The starting design is a 76-residue minibinder directed at a diguanylate cyclase (GGDEF)-like protein from Bacillaceae.

Target sequence: MHHDAFGTFILVDIDNFKQINDTYGHQTGDEVLVQVANIIRTNIRSSDIGARWGGEELAVYLPKVSLATGISVAHRLAEKVRVETYPSVTISCGISYWKKNRREEADSLFKRADEALYMAKRAGKNCIFVKDYVHQYKA

Starting design: GKLRARIEQEGGRSRATLVFDGEEFVREDFRIEDLEEPEEIEIDPPNDVPEANLEFLQELAVYLAARRAARRAARR

In silico complex, binder last:
Amino acid sequence: MHHDAFGTFILVDIDNFKQINDTYGHQTGDEVLVQVANIIRTNIRSSDIGARWGGEELAVYLPKVSLATGISVAHRLAEKVRVETYPSVTISCGISYWKKNRREEADSLFKRADEALYMAKRAGKNCIFVKDYVHQYKA
Amino acid sequence: GKLRARIEQEGGRSRATLVFDGEEFVREDFRIEDLEEPEEIEIDPPNDVPEANLEFLQELAVYLAARRAARRAARR
């Protein structure tokens, strides 16, 4: 596998996206999704991976970025989304970290981020949770 | 370009067929719960995908497709 370098993975969900669609209509919801995607695109490096797939979920992978720096990136994205979207929305994030020495499957990285995102939503949304190899915590 | 992934099962084996920029890739190095029908996912990267990142996107696509299938199965 080519993923023997480290990196930080951020899974993103737009909070209360159904409510945005219900309140403003699906055209507005689609515009908000584009706004969030553009904020992510303009706030990551060309070597980073952004991705979206249907609905209100997005992802960011930061190759060769430490967990601490990845947490800072997630906080910056969350703040920009809150301030720059119209209508204003917030995001919840789940963060996981992939360390070269651990020789783990990629789906373990993704699953840890999913679990962290689930916890962020349960904790009230508009927040960031991390699940590394040992701990799960609010960042 | 968009990356499209389709996962399916045949004879108890799982297989993902992925297409990106006209190139096809096949992956069989994963496990999923039984599928009732093939599952598809389409990932839309905002920028050109560096070749070094393509494998990561492929693995993400397979994970997301499997997750969708599992979530669909759980909603009865």

The structures and binding effects described here all come from computational prediction, not from experiment.

The binder meets the target with a strand, a loop and a helix. On the strand, Ile41 and Ile43 rest against target Trp53 and Ala51, while Asp44 holds target Arg52 through a backbone hydrogen bond and a salt bridge. In the loop, Pro46 lies against target Arg41 and Gly50. The helix lays Phe56, Leu57, Leu60 and Leu64 across a hydrophobic surface that includes target Phe9, Ile49, Trp53 and Phe110. Binder Tyr63 hydrogen-bonds to target Asp114, and binder Arg67 pairs with Asp114 and Glu57. This design is the first baseline.

## Trial 1: L64E

The model says L64E greatly weakens the interface. Like the leucine, the glutamate lies against target Trp53, and it even adds a hydrogen bond there. However, it brings a negative charge close to target Glu57, and the repulsion probably outweighs that bond. The baseline keeps Leu64.

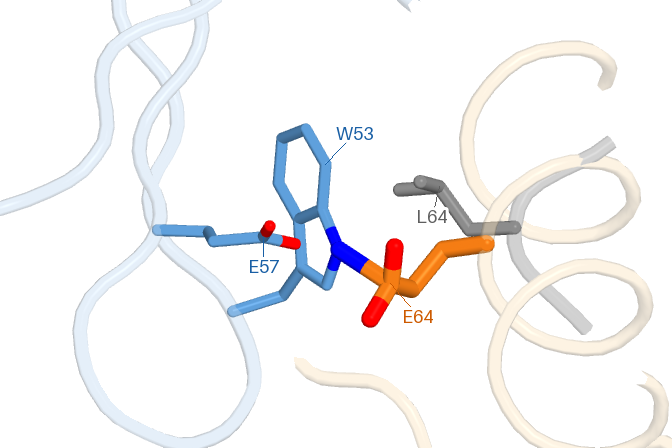
Binder change L64E beside target Trp53 and Glu57, with the old side chain gray, the new one orange and target residues blue. The close-ups each come from a single predicted structure, whose polar contacts are dashed; the text goes by what most predictions agree on, which may be fewer bonds.

## Trial 2: Y63N

With Y63N, predicted binding falls sharply. The tyrosine spans target Asp107, Phe110, Lys111 and Asp114, whereas asparagine reaches only Phe110 and loses the hydrogen bond to Asp114. It appears too short to cover this helical face, and Tyr63 stays.

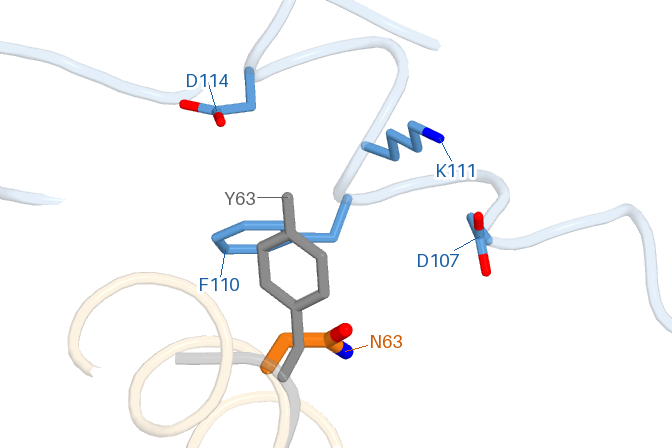
Y63N with target Asp107, Phe110, Lys111 and Asp114.

## Trial 3: P50I+F56Y

The P50I+F56Y pair severely compromises predicted affinity, and no reliable pose emerges. In the baseline, Pro50 only grazes target Ser46, while Phe56 nestles among target Phe9, Ile49, Tyr61, Trp98, Leu109 and Phe110. A hydroxyl may suit that pocket poorly, or the loop may need proline's rigidity. Neither change is kept.

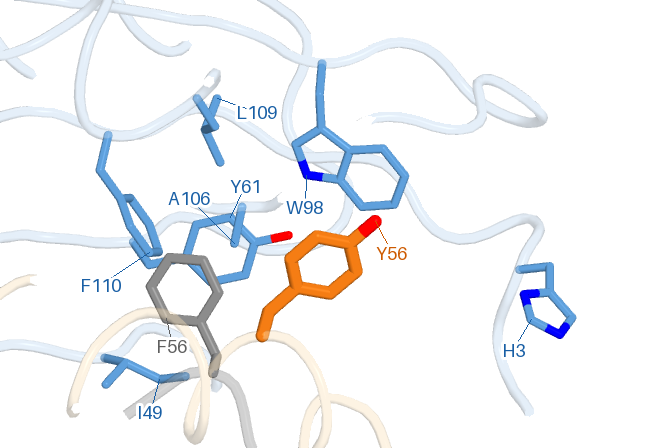
F56Y with target Ile49, Tyr61, Trp98, Leu109 and Phe110.

## Trial 4: P45L+N47H

The computed verdict on P45L+N47H is improved binding. Pro45 only brushes target Gly50, but leucine settles against Ala51. Asn47 skims target Arg41, and histidine extends this light contact to Ile44, Asp48 and Gly50. Either larger side chain could account for the gain, and the pair becomes the baseline.

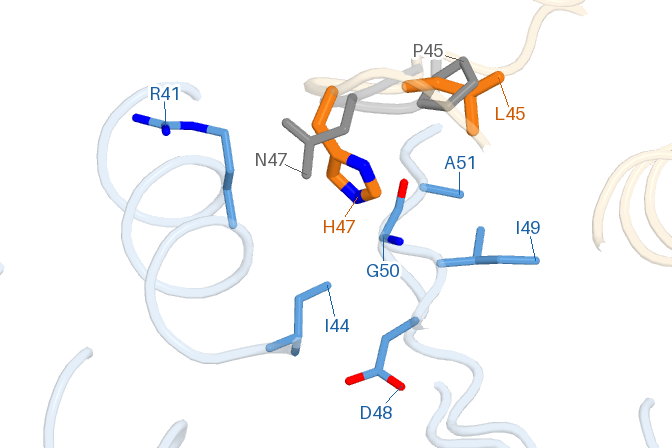
P45L+N47H with target Arg41, Ile44, Asp48, Gly50 and Ala51.

## Trial 5: Y63R

If the binder undergoes Y63R, the complex is expected to form much less readily, and its pose becomes uncertain. Arginine could in principle pair with target Asp107 or Asp114, but it lacks the ring that tyrosine lays against Phe110 and Lys111. As with asparagine, polar groups alone seem insufficient. The change is discarded.

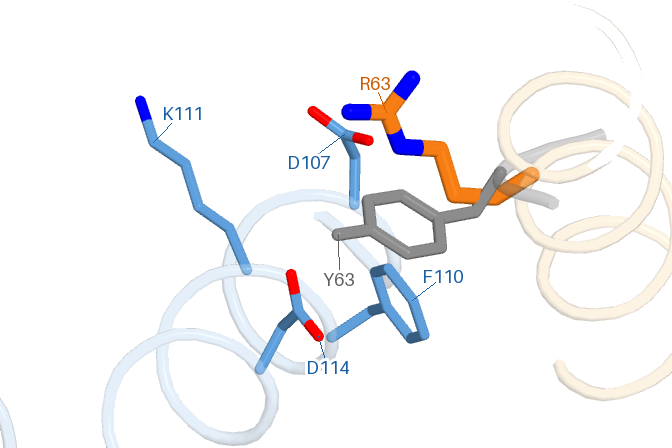
Y63R with target Asp107, Phe110, Lys111 and Asp114.

## Trial 6: E42K+R67E

According to the model, E42K+R67E badly weakens the interface, leaving no dependable pose. Glu42 is peripheral, just touching target Arg52 and Trp53, whereas Arg67 forms salt bridges with target Glu57 and Asp114. An acid facing those acids is the likelier problem, although the two charge reversals cannot be separated. Both are dropped.

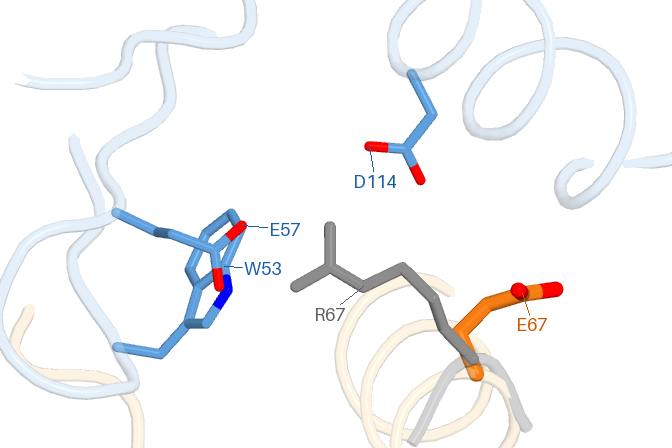
R67E laid onto the earlier design's pose, with target Trp53, Glu57 and Asp114.

## Trial 7: E42L+R67H

With E42L+R67H, modelled binding is much weaker. Leu42 remains as marginal as the glutamate it replaces. His67 hydrogen-bonds to target Asp114, but both of arginine's salt bridges disappear, plausibly because histidine is shorter and mostly neutral. The baseline is unchanged.

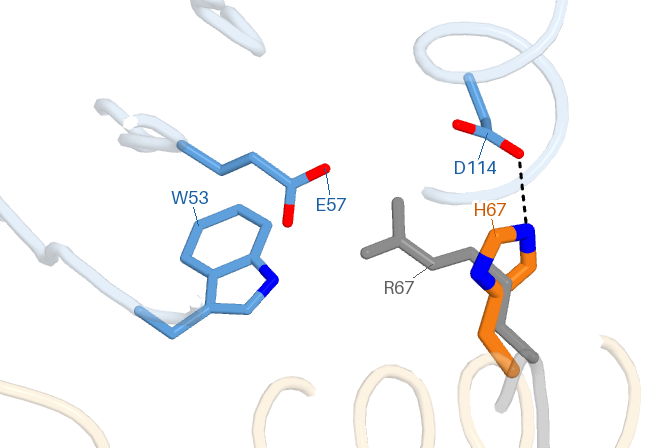
R67H with target Trp53, Glu57 and Asp114.

## Trial 8: R67L

The R67L change heavily reduces predicted affinity. Leucine trades the salt bridges for contact with target Trp53, and binder Tyr63 loses its hydrogen bond to Asp114. Binder Arg71 picks up target Glu57, apparently without compensating. This single change suggests that the acidic pair needs a positive partner at position 67, so arginine remains.

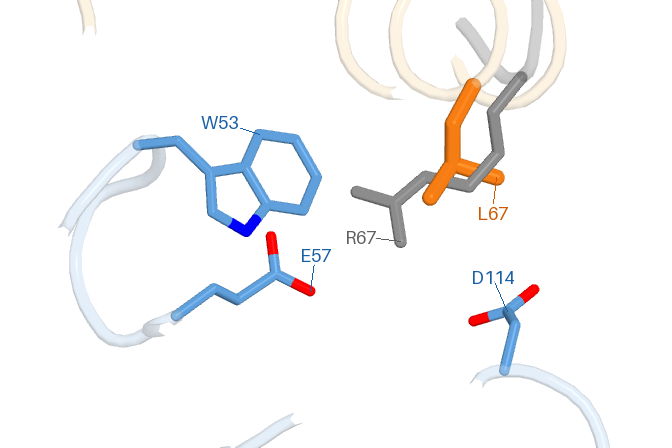
R67L with target Trp53, Glu57 and Asp114.

## Trial 9: N53Q

For N53Q, the prediction is improved binding. The asparagine hydrogen-bonds to the backbone of target Ser47 and touches Ile49. Glutamine gives up the bond but keeps Ile49 and reaches target Pro63, while binder His47 and Pro50 settle against target Ile49 and Ser47, respectively. The broader packing may be worth more than the lost bond. Gln53 joins the baseline.

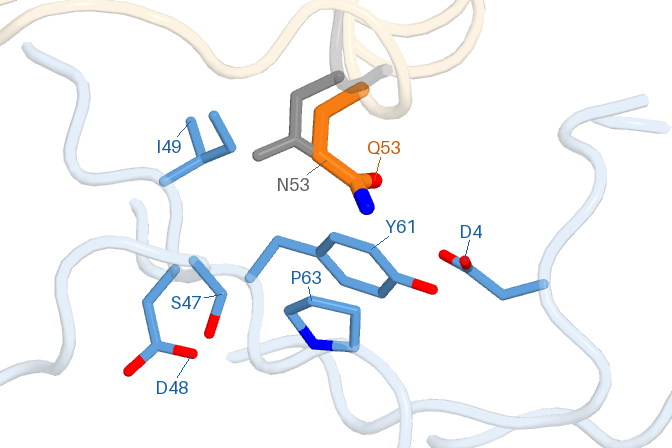
N53Q with target Ser47, Ile49 and Pro63.

## Trial 10: D44E+L45V

If the binder takes on D44E+L45V, the complex is predicted to form about as readily. Glutamate preserves both the backbone hydrogen bond and the salt bridge to target Arg52, so either acid seems to serve. The smaller valine only grazes target Ala51, where leucine packs, at no evident net cost. The baseline retains Asp44 and Leu45.

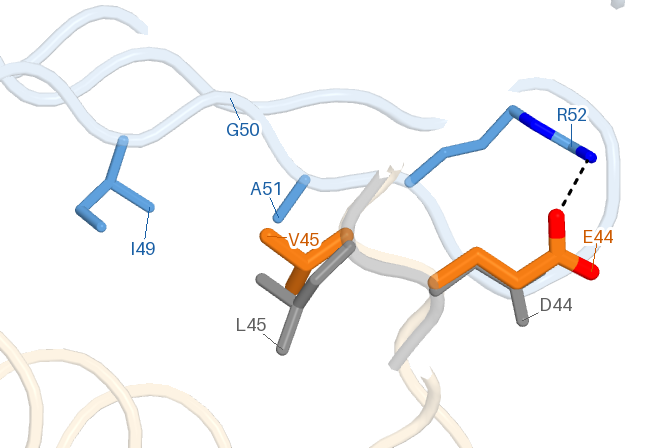
D44E+L45V with target Gly50, Ala51 and Arg52.

## Trial 11: P46D+Y63L+R67Q

The model finds that P46D+Y63L+R67Q greatly weakens the interface, and it cannot place the binder with confidence. Pro46 makes only slight contact with target Arg41 and Gly50, but the other changes remove both the ring and the charge that engage target Asp114. Those losses probably suffice, leaving the aspartate's effect unknown. None is carried forward.

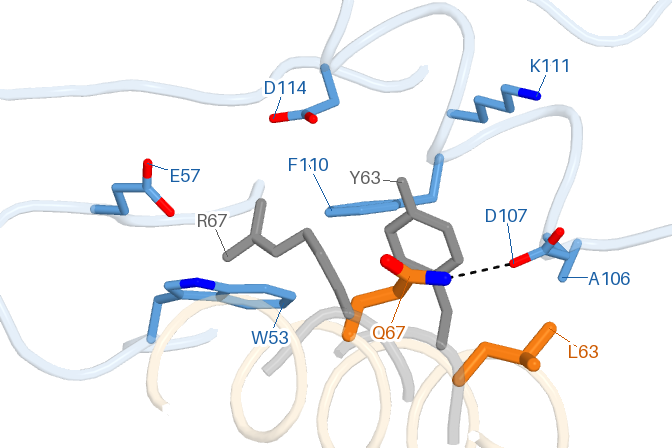
Y63L+R67Q with target Glu57, Asp107, Phe110, Lys111 and Asp114.

## Trial 12: E59Q

With E59Q, predicted binding holds steady. Glutamine lies against target Ala106 and Phe110 as glutamate does, though it no longer touches Met1. The glutamate has no salt bridge to lose, which may explain why its charge is dispensable. The baseline keeps Glu59.

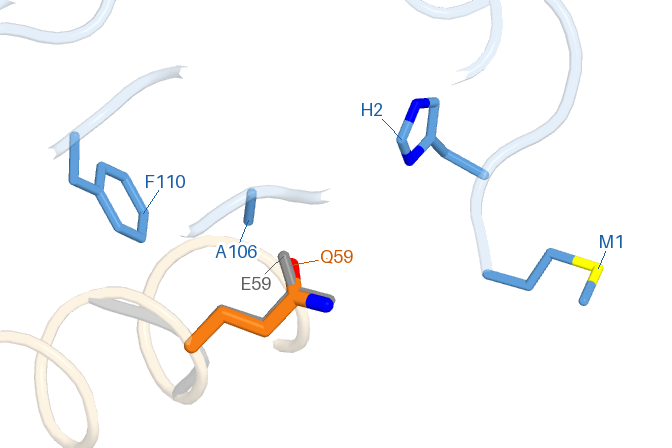
E59Q with target Met1, Ala106 and Phe110.

## Trial 13: R67Y

The R67Y change sharply lowers computed affinity and yields no trustworthy pose. Tyrosine offers length and a hydrogen-bond donor, but no charge to replace the salt bridges to target Glu57 and Asp114, which probably explains the drop. Arg67 is retained.

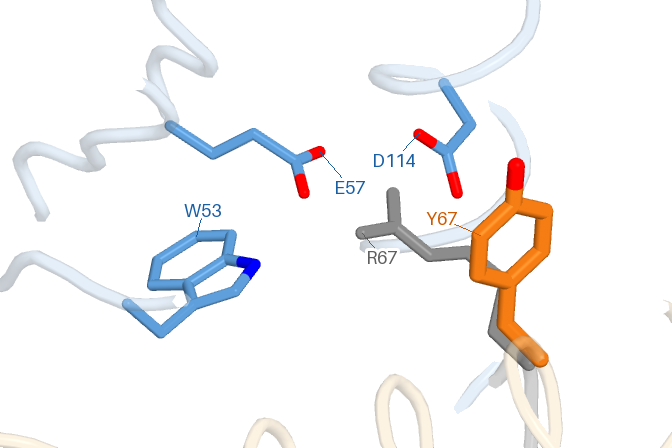
R67Y laid onto the earlier design's pose, with target Trp53, Glu57 and Asp114.

## Trial 14: P50L+R67P

The modelled verdict on P50L+R67P is far poorer binding, with the pose left in doubt. The pair replaces the proline resting on target Ser47 and the arginine bridging Glu57 and Asp114. A proline at 67 may also distort the binder's helix, so little can be inferred about Leu50. Both changes are set aside.

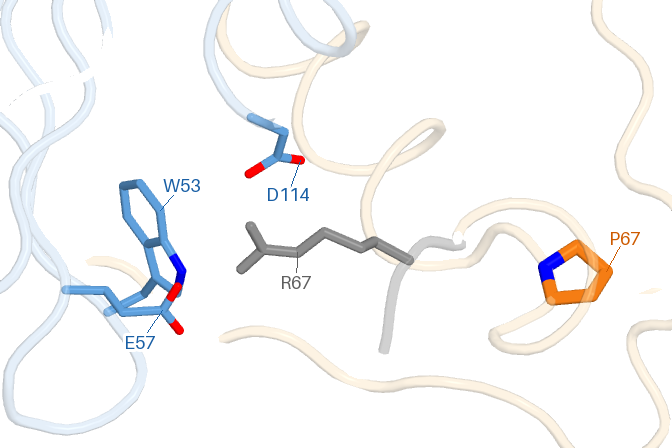
R67P laid onto the earlier design's pose, with target Trp53, Glu57 and Asp114.

## Trial 15: P50A+F56Y

If the binder undergoes P50A+F56Y, the complex is expected to form far less readily. Ala50 loses proline's contact with target Ser47. Tyr56 stays against target Phe9, Tyr61 and Phe110 and gains Ile49, but leaves His2 and Leu109. As in trial 3, either a poorly accommodated hydroxyl or a looser loop could be responsible. The baseline stands.

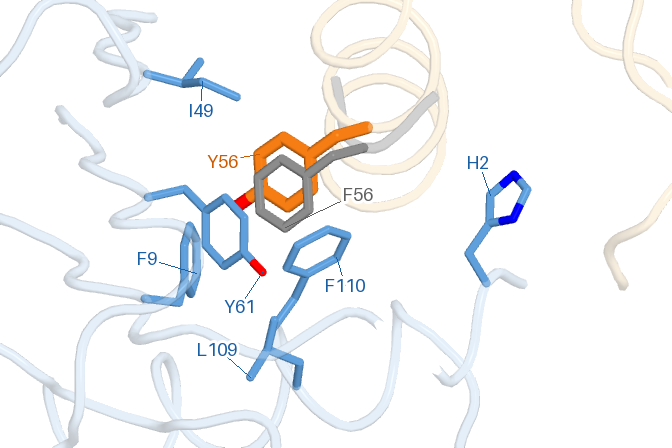
F56Y with target His2, Phe9, Ile49, Tyr61, Leu109 and Phe110.

## Trial 16: L60I

The model says L60I weakens the interface substantially. Leucine touches target Phe9 and Phe110, whereas isoleucine keeps Phe110 but exchanges Phe9 for Ala106. Binder Ile43 and His47 also lose contacts with the target's strand. Branching next to the backbone may keep the side chain from reaching Phe9 and shift the binder's seating. Leu60 stays.

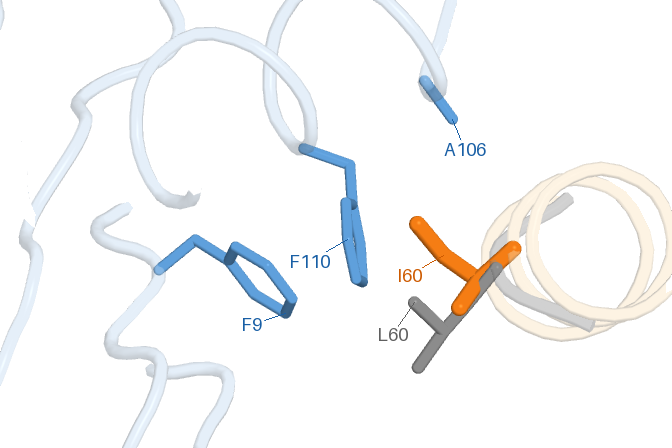
L60I with target Phe9, Ala106 and Phe110.

## Trial 17: E23R+P46L+L60F

With E23R+P46L+L60F, predicted binding improves. Position 23 has no steady target contact before or after. Where Pro46 only skims the surface, leucine packs against target Ala37, Ile40, Arg41, Gly50 and Ala51. It also makes a backbone hydrogen bond to Gly50, plausibly through the amide hydrogen that proline lacks. Phe60 keeps target Phe9 and Phe110 and adds Leu11, Trp53 and Ala59.

Fuller hydrophobic packing at the two sites probably underlies the gain, although no change is tested alone. All three enter the baseline.

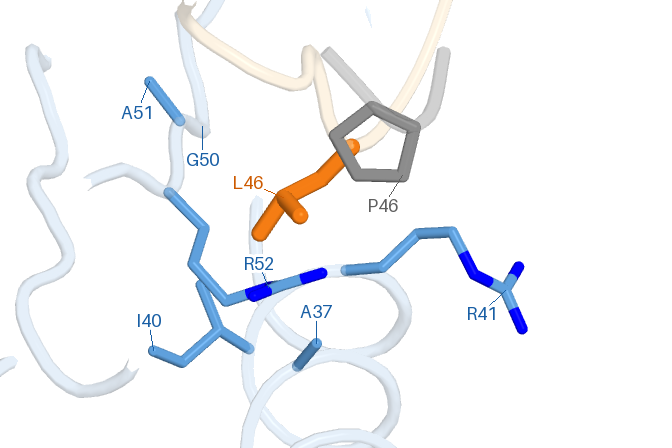
P46L with target Ala37, Ile40, Arg41, Gly50 and Ala51.

## Trial 18: L46F+E59N

The L46F+E59N pair leaves predicted affinity essentially intact. Phe46 keeps leucine's contacts and backbone bond and adds target Arg52 and Leu58, while binder Ile43 loses target Ala51. Asn59 touches target Ala106 and Phe110, as glutamate does. The site around position 46 seems to accept a ring, but the pair brings no net gain and is not adopted.

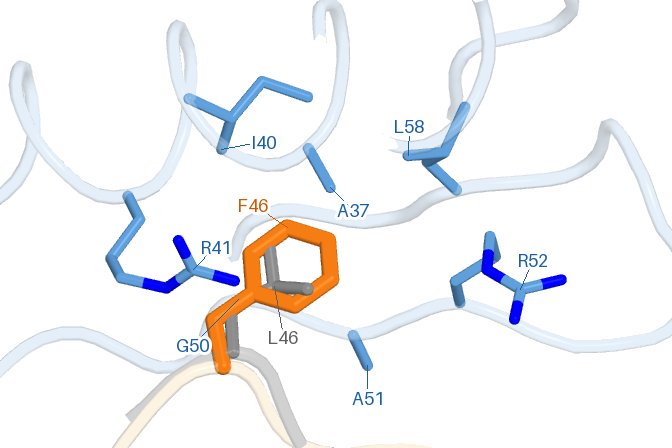
L46F with target Ala37, Ile40, Arg41, Gly50, Arg52 and Leu58.

## What the target wants from a binder

The best design is that of trial 17, carrying E23R+P45L+P46L+N47H+N53Q+L60F. It is predicted to bind far better than the starting design, and its interface is modelled with confidence.

Final design: GKLRARIEQEGGRSRATLVFDGREFVREDFRIEDLEEPEEIEIDLLHDVPEAQLEFLQEFAVYLAARRAARRAARR

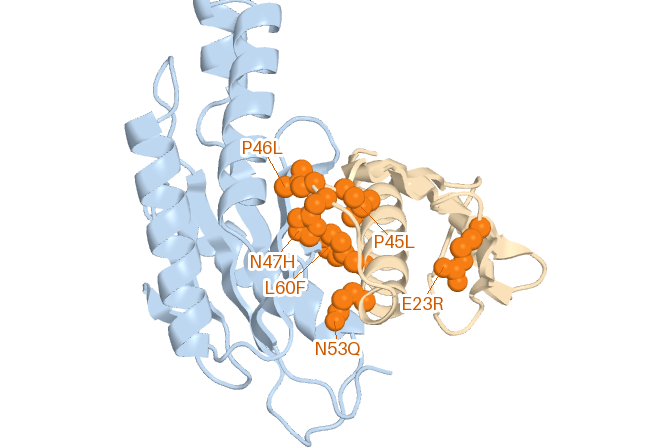
The whole final complex, with the target pale blue, the binder pale orange and side chains that differ from the start as orange spheres.

The predictions favor a hydrophobic center on the binder's helix, with phenylalanines at 56 and 60 against target Phe9 and Phe110, and Leu64 against Trp53. Beside it, they favor Tyr63 for its ring and its hydrogen bond to target Asp114, and Arg67 for pairing with Glu57 and Asp114.

Along the strand and loop, the favored arrangement is an acid at 44 facing target Arg52, and a large hydrophobic residue at 46 that also bonds to the backbone of target Gly50. His47 and Gln53 extend the edge of the interface, while position 59 tolerates neutral amides.

The predictions argue against a neutral or acidic residue at 67, losing the tyrosine at 63, an acid at 64 and isoleucine at 60. They also disfavor combining Tyr56 with replacement of Pro50, although which of the two does the harm remains unresolved.